Client: The target is acyl carrier protein from Actinomycetes.

Target sequence: MSENTAVAVDTEELRSLVADALELPVEEVTDEAHFVDDLQVDSLMALEIVVNLEKKYGIKVAESDFKQVSTLLHVRALVDSKLK

Starting minibinder: SAFRRYMERSLDMYESQMRWILEHKAVKLAIDLKDIFKRVYDIVVKHGLRDAAKRIERMRGILEEALKELQ

Here is the predicted structure of the unmutated complex.
């Protein structure tokens, strides 16, 4: 029976999604690079990440969740939490 | 053209962002997107992208009306 309650988020798929949304080379989106401080991401670029996360994972991201759209690892944690 | 396809992809992105903003009543992001539409409109007009300009005008109108209700 395939009633699996968890789907592990592939970090490299997530990295590609984020890099594409930011229009950056994937190698610049390191695990802990800060989108605002290190990669010059503004609020609409962060929203583009959110929109793509919602499409890919079928999740809903609230405005209060935006603080977590800060590094790749934080985004992974956010998506993991929404998929439970 | 490559530029036309790039701009159409960008407008799809902005439209998706606008839908999210309206659904969540995100006023600050709506103001940011309004500013983006102003700049992108000038670009598409300079490049003769008439359909893109009309599309931006429609999205600006929707955003302006929503902002009146939220502010």
């Amino acid at each position: 029976m395939s009633e699996n309650t968890a789907v592990a988020v592939d970090t490299e798929e997530l990295r590609s999604l984020v890099a594409d949304a930011l229009e950056l080379p994937v190698e610049e989106v390191t695990d802990e690079a800060h989108f605002v401080d290190d990669l010059q991401v503004d609020s609409l670029m962060a929203l583009e990440i959110v929109v793509n996360l919602e499409k890919k994972y079928g999740i809903k991201v609230a405005e209060s969740d935006f603080k977590q759209v800060s590094t790749l690892l934080h985004v992974r944690a956010l998506v993991d939490s929404k998929l439970k | 053209s490559a530029f036309r396809r790039y701009m159409e992809r960008s407008l799809d992105m902005y439209e998706s962002q606008m839908r999210w903003i309206l659904e969540h009543k995100a006023v600050k992001l709506a103001i940011d997107l309004k500013d983006i539409f102003k700049r992108v409109y000038d670009i598409v007009v300079k490049h003769g992208l008439r359909d893109a300009a009309k599309r931006i005008e429609r999205m600006r109108g929707i955003l302006e009306e929503a902002l009146k209700e939220l502010q």

Consultant: Every structure and binding verdict here is a computed prediction, not a measurement.

Client: Would tyrosine in place of the binder's His24 be a gain or a loss for binding?

Consultant: A predicted loss. His24, on helix 1, only grazes the target's Val61, Ala62 and Glu63. With tyrosine, no reliable bound arrangement emerges, which those light contacts do not explain. The starting design remains the parent sequence, the best so far, from which the next candidate is made.

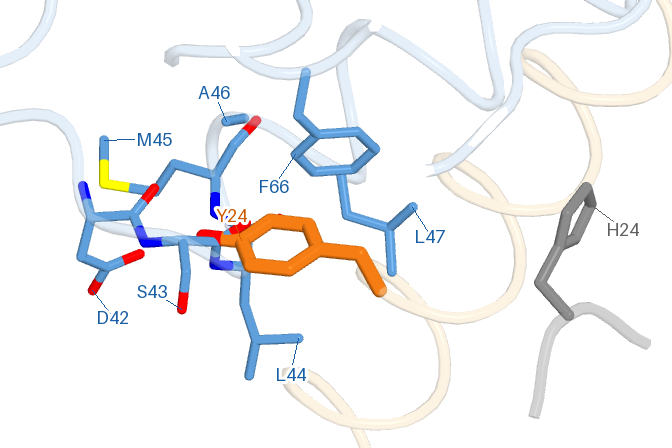
Tyrosine in place of His24, overlaid on the parent pose near target Ser43, Leu47 and Phe66, with the old side chain gray, the new one orange and target residues blue. Each close-up shows one of several predicted models, with close polar atoms joined by dashes; the discussion ignores those that don't recur across predictions.

Client: Would ordering glutamate in place of Ser16 give me a better binder?

Consultant: Yes, a far better one, by prediction. On helix 1, serine hydrogen-bonds to the target's Lys55, whereas glutamate lies against both Lys55 and Val51. Its longer reach and its negative charge near lysine may help. Meanwhile, binder Met13 gains contact with Val51, and binder Gln17 loses a hydrogen bond to target Glu48. This candidate becomes the parent sequence.

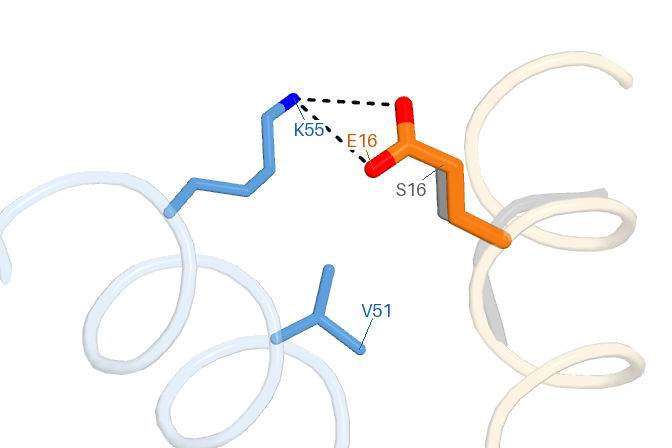
Glutamate in place of Ser16, with target Val51 and Lys55.

Client: In your view, is isoleucine in place of Glu16, with asparagine in place of Trp20, a gain or a loss?

Consultant: Seemingly a large loss, as modelled. Trp20, on helix 1, rests against the target's Leu47, Val50 and Glu63, and hydrogen-bonds to Glu54 and the Val61 backbone. Asparagine probably cannot cover that surface, and isoleucine removes the charge near target Lys55. The candidate has no dependable placement, and the blame cannot be divided.

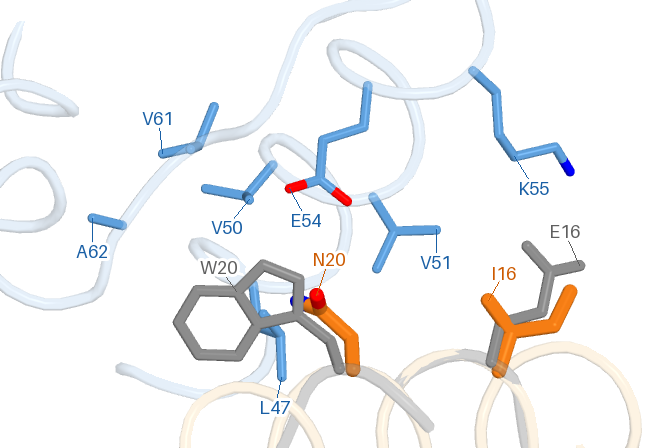
Isoleucine in place of Glu16 and asparagine in place of Trp20, overlaid on the parent pose near target Leu47, Val51, Glu54 and Lys55.

Client: Up, down or flat: binding with only isoleucine in place of Trp20?

Consultant: Sharply down in the prediction, with no convincing complex. Isoleucine is hydrophobic, but it lacks the broad ring and the ring NH that apparently let tryptophan combine packing with hydrogen bonding.

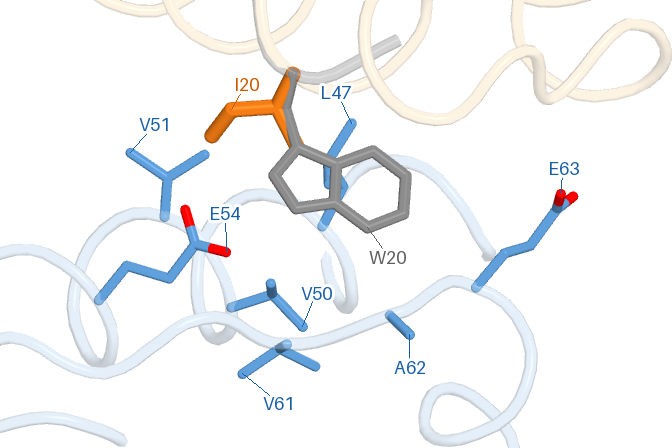
Isoleucine in place of Trp20, overlaid on the parent pose near target Leu47, Val50 and Glu54.

Client: Is my colleague right that valine in place of Gln17 binds more poorly than the parent sequence?

Consultant: Yes, predicted binding is far poorer. Gln17, on helix 1, hydrogen-bonds to the backbone of target Leu44 and leans on Leu47. Valine touches Leu47 and Glu48, but its side chain cannot make that bond, which is the likely cost. Binder Trp20 also trades contact with target Val50 for Phe66.

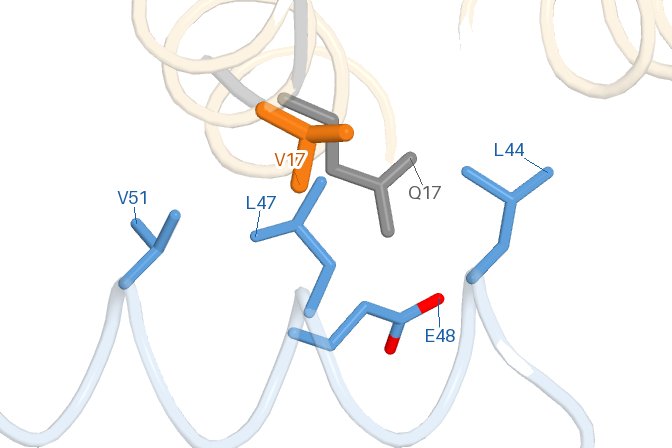
Valine in place of Gln17, with target Leu44, Leu47 and Glu48.

Client: Would leucine in place of Asp32 be a gain or a loss?

Consultant: A large predicted loss. Asp32, on helix 2, sits against the target's Leu44, and with leucine the binder finds no trustworthy position. That contact alone does not explain it, though aspartate's hydrogen bond to target Ser43 in the starting design suggests a polar role.

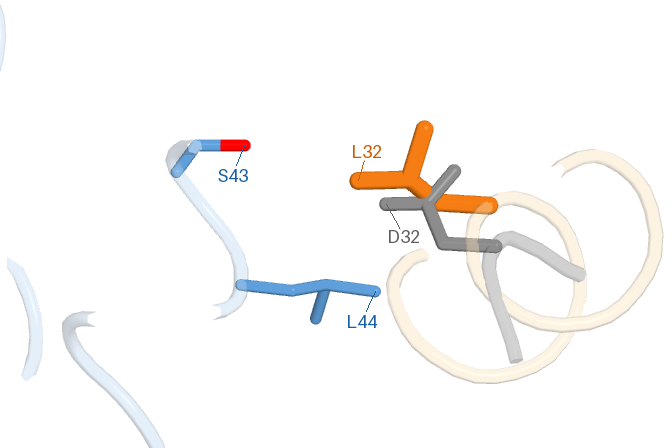
Leucine in place of Asp32, with target Ser43 and Leu44.

Client: Would ordering valine in place of Met13 give me a better binder?

Consultant: No, a worse one is expected. From helix 1, methionine reaches the target's Glu48 and Val51. Valine keeps only Glu48, presumably because it is shorter. A new contact between binder Trp20 and Val51 does not make up the difference.

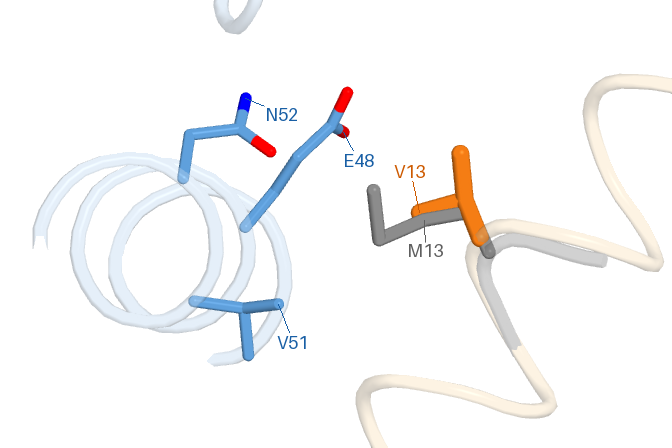
Valine in place of Met13, with target Glu48, Val51 and Asn52.

Client: Do you see isoleucine in place of Gln17 as a gain or a loss?

Consultant: Seemingly a large loss, by computation. Like valine, isoleucine meets the target's Leu47 and Glu48 but gives up the hydrogen bond to the Leu44 backbone. Nonpolar contact appears to be a poor replacement for it.

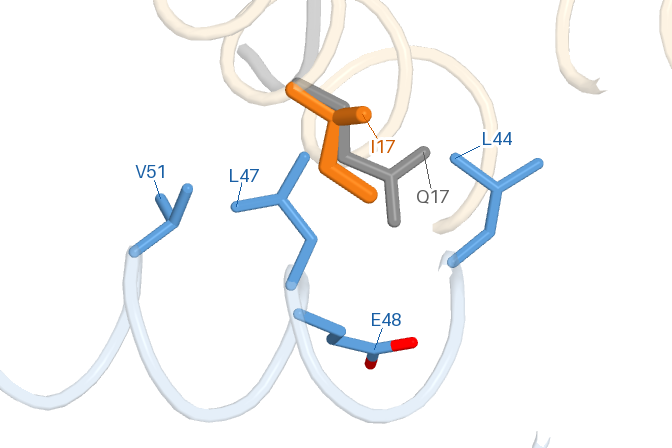
Isoleucine in place of Gln17, with target Leu44, Leu47 and Glu48.

Client: Up, down or flat: phenylalanine in place of Met13, plus tryptophan in place of Gln17?

Consultant: Far down, as predicted binding goes, and no credible pose results. Rigid rings may fit badly where flexible chains lie along the target's Leu44, Leu47, Glu48 and Val51, but this candidate isolates neither substitution.

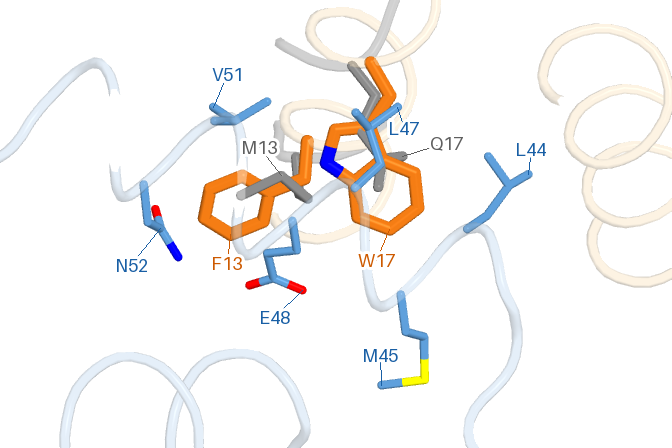
Phenylalanine in place of Met13 and tryptophan in place of Gln17, with target Leu44, Leu47, Glu48 and Val51.

Client: Does arginine in place of Gln17 weaken binding, as my colleague thinks?

Consultant: Yes, greatly, according to the prediction. Arginine can donate hydrogen bonds, yet it yields no reliable complex. Reaching the backbone of target Leu44 probably depends on glutamine's length and shape as well as its polarity.

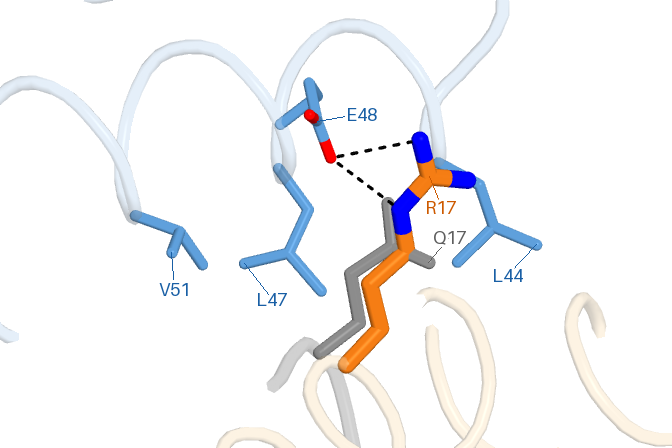
Arginine in place of Gln17, with target Leu44, Leu47 and Glu48.

Client: Would leucine in place of Trp20 be a gain or a loss?

Consultant: A large computed loss, leaving the binder's placement uncertain. Like isoleucine, leucine cannot hydrogen-bond to the target's Glu54 through its side chain, and it is probably too small to span Leu47, Val50 and Glu63.

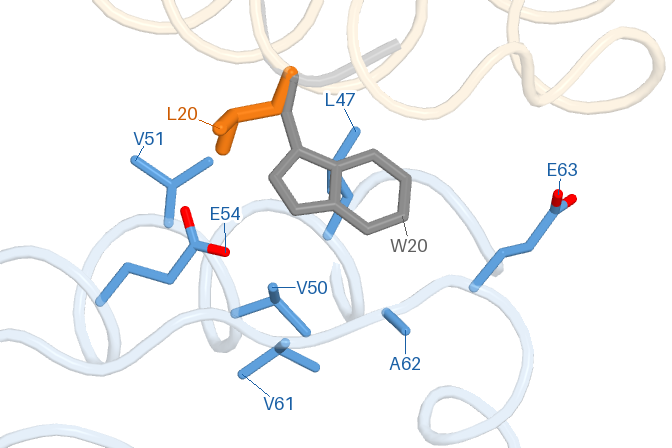
Leucine in place of Trp20, overlaid on the parent pose near target Leu47, Val50, Glu54 and Glu63.

Client: Would ordering arginine in place of Ile36 give me a better binder?

Consultant: Yes, a better one is predicted. Ile36, on helix 2, contacts the target's Leu44. Arginine keeps that contact and adds a salt bridge to target Asp42, so its long stem and charged tip both seem useful. Binder Asp32 also regains its hydrogen bond to target Ser43. Arg36 joins Glu16 in the parent sequence.

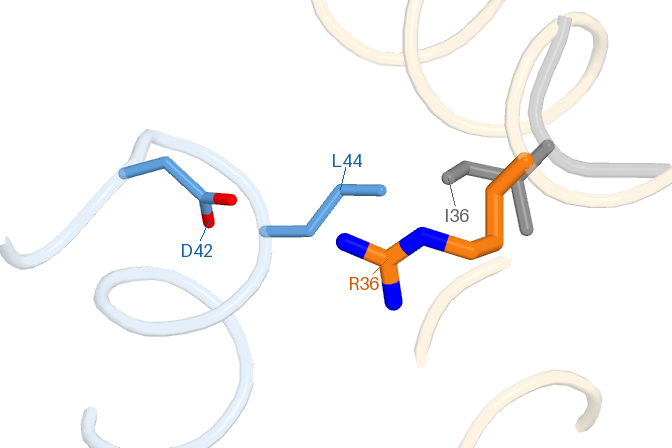
Arginine in place of Ile36, with target Asp42 and Leu44.

Client: Is asparagine in place of Glu16, with proline in place of Leu29, a gain or a loss in your view?

Consultant: Seemingly a large loss, with no dependable complex predicted. In this parent, Glu16 touches target Val51 and forms a salt bridge with Lys55, which neutral asparagine cannot do. Leu29 lies against target Ser43 and Phe66, and proline there may distort helix 2. Either substitution could be responsible.

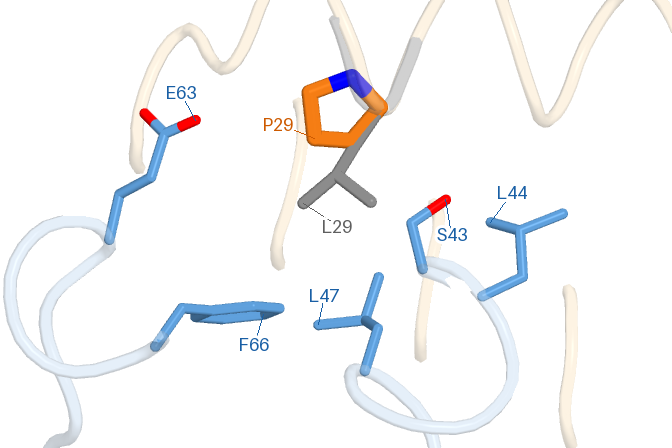
Proline in place of Leu29, overlaid on the parent pose near target Ser43, Leu44 and Phe66.

Client: Up, down or flat: arginine in place of Ser10, plus valine in place of Glu16?

Consultant: Up, in the prediction. Ser10, on helix 1, has no consistent target contact, while arginine forms a salt bridge with target Glu48. Valine keeps contact with target Val51 but loses Lys55. Binder Tyr6 now meets the target's Glu23, and binder Trp20 gains Val51 while losing its hydrogen bond to the Val61 backbone. The new salt bridge may offset the lost one, but neither substitution can be credited alone. Both enter the parent sequence.

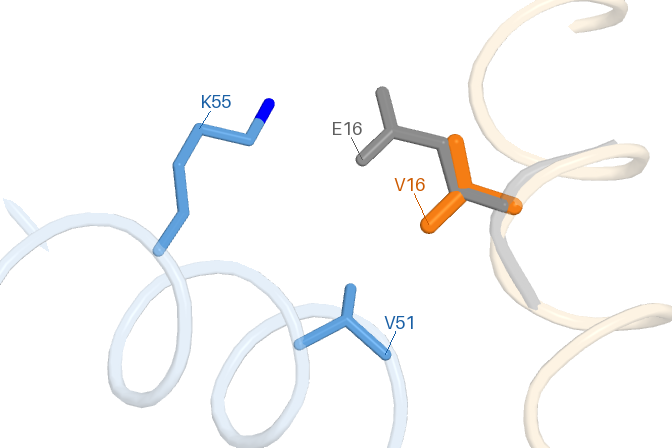
Valine in place of Glu16, with target Val51 and Lys55.

Client: Is my colleague right that tyrosine in place of Met13, with valine in place of Trp20, binds more poorly?

Consultant: Yes, far more poorly as modelled, with no convincing pose. Valine probably leaves much of the target patch around Leu47 and Val50 uncovered, consistent with the other Trp20 substitutions. Tyrosine's own effect near target Glu48 and Val51 cannot be separated.

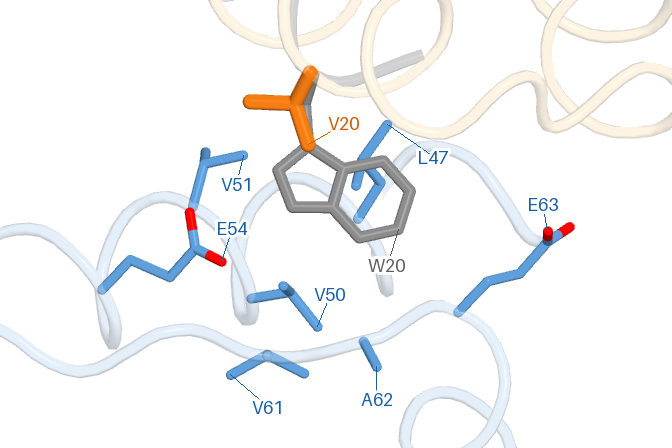
Valine in place of Trp20, overlaid on the parent pose near target Leu47, Val50 and Glu54.

Client: Would glycine in place of Met13 be a gain or a loss?

Consultant: A predicted loss. Glycine loses target Val51 and only brushes Glu48. Binder Arg10 also loses its salt bridge to Glu48, although Gln17 gains a hydrogen bond there. As with valine, methionine's reach seems to be missed.

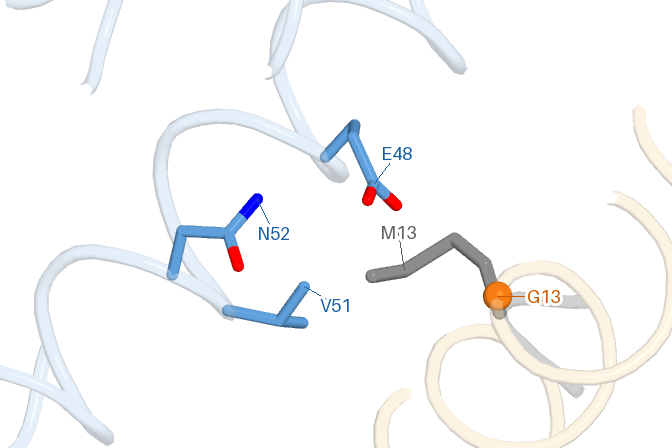
Glycine in place of Met13, with target Glu48, Val51 and Asn52.

Client: Would ordering glutamine in place of Tyr6 give me a better binder?

Consultant: No, a roughly equivalent one is expected. Tyr6, on helix 1, touches and hydrogen-bonds to the target's Glu23, whereas glutamine makes no lasting contact. That interaction therefore seems to add little. The parent sequence keeps Tyr6.

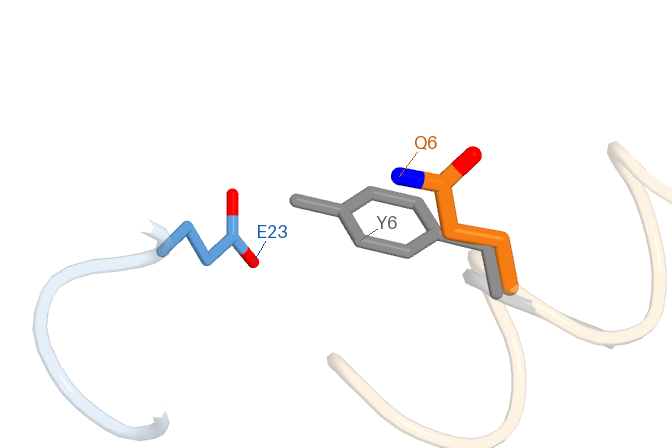
Glutamine in place of Tyr6, with target Glu23.

Client: Do you judge tyrosine in place of His24, with leucine in place of Arg36, a gain or a loss?

Consultant: Seemingly a large loss, and no reliable complex is predicted. Leucine cannot keep the salt bridge to target Asp42. His24 only skims target Val61 and Glu63, but tyrosine there is unfavorable in the starting design, so both substitutions may contribute.

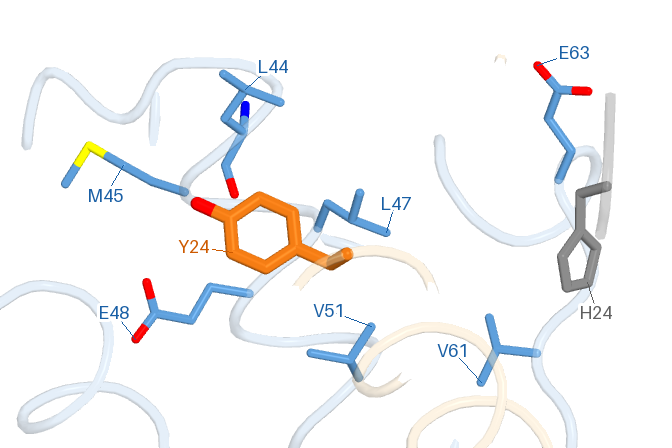
Tyrosine in place of His24, overlaid on the parent pose near target Leu47, Val61 and Glu63.

Client: Which candidate ranks highest overall?

Consultant: The one with arginine in place of Ser10, valine in place of Ser16 and arginine in place of Ile36. Its predicted binding is far better than the starting design's, and its interface is modelled with confidence.

Final sequence: SAFRRYMERRLDMYEVQMRWILEHKAVKLAIDLKDRFKRVYDIVVKHGLRDAAKRIERMRGILEEALKELQ

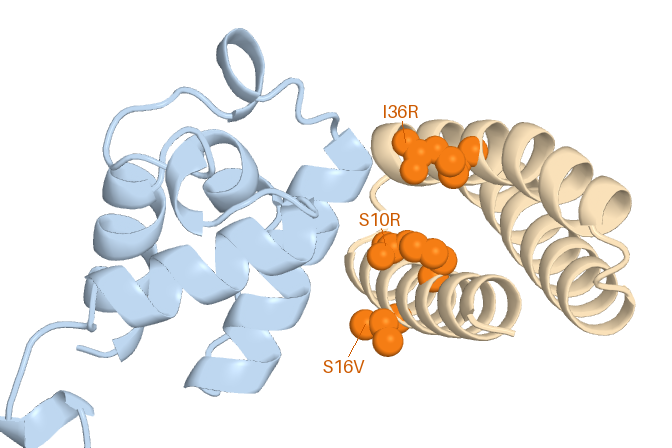
The whole final complex, with the target pale blue, the binder pale orange and the side chains that differ from the start as orange spheres.

Client: What does this target want from a binder?

Consultant: The predictions favor two anchors on helix 1. Trp20 spreads a broad ring over the target's Leu47, Val50 and Val51 while hydrogen-bonding to Glu54, and Gln17 offers an amide to the Leu44 backbone. Beside them, the binder does best with a long, flexible Met13 and a residue at 16 that reaches target Val51, either glutamate or, together with Arg10, valine.

On helix 2, the favored design sets Leu29, Leu33 and a polar Asp32 around the target's Ser43 and Leu44. Complementary charges surround this core: binder Arg36 with target Asp42, binder Arg10 with target Glu48, and binder Glu23 with target Lys60. Only the first pairing is supported by a single substitution. Position 6 appears tolerant.

The predictions disfavor smaller side chains at 13 or 20, hydrophobic residues or arginine at 17, tyrosine at 24 and leucine at 32. Proline at 29 and aromatic rings at 13 are suspect too, though they appear only alongside other substitutions.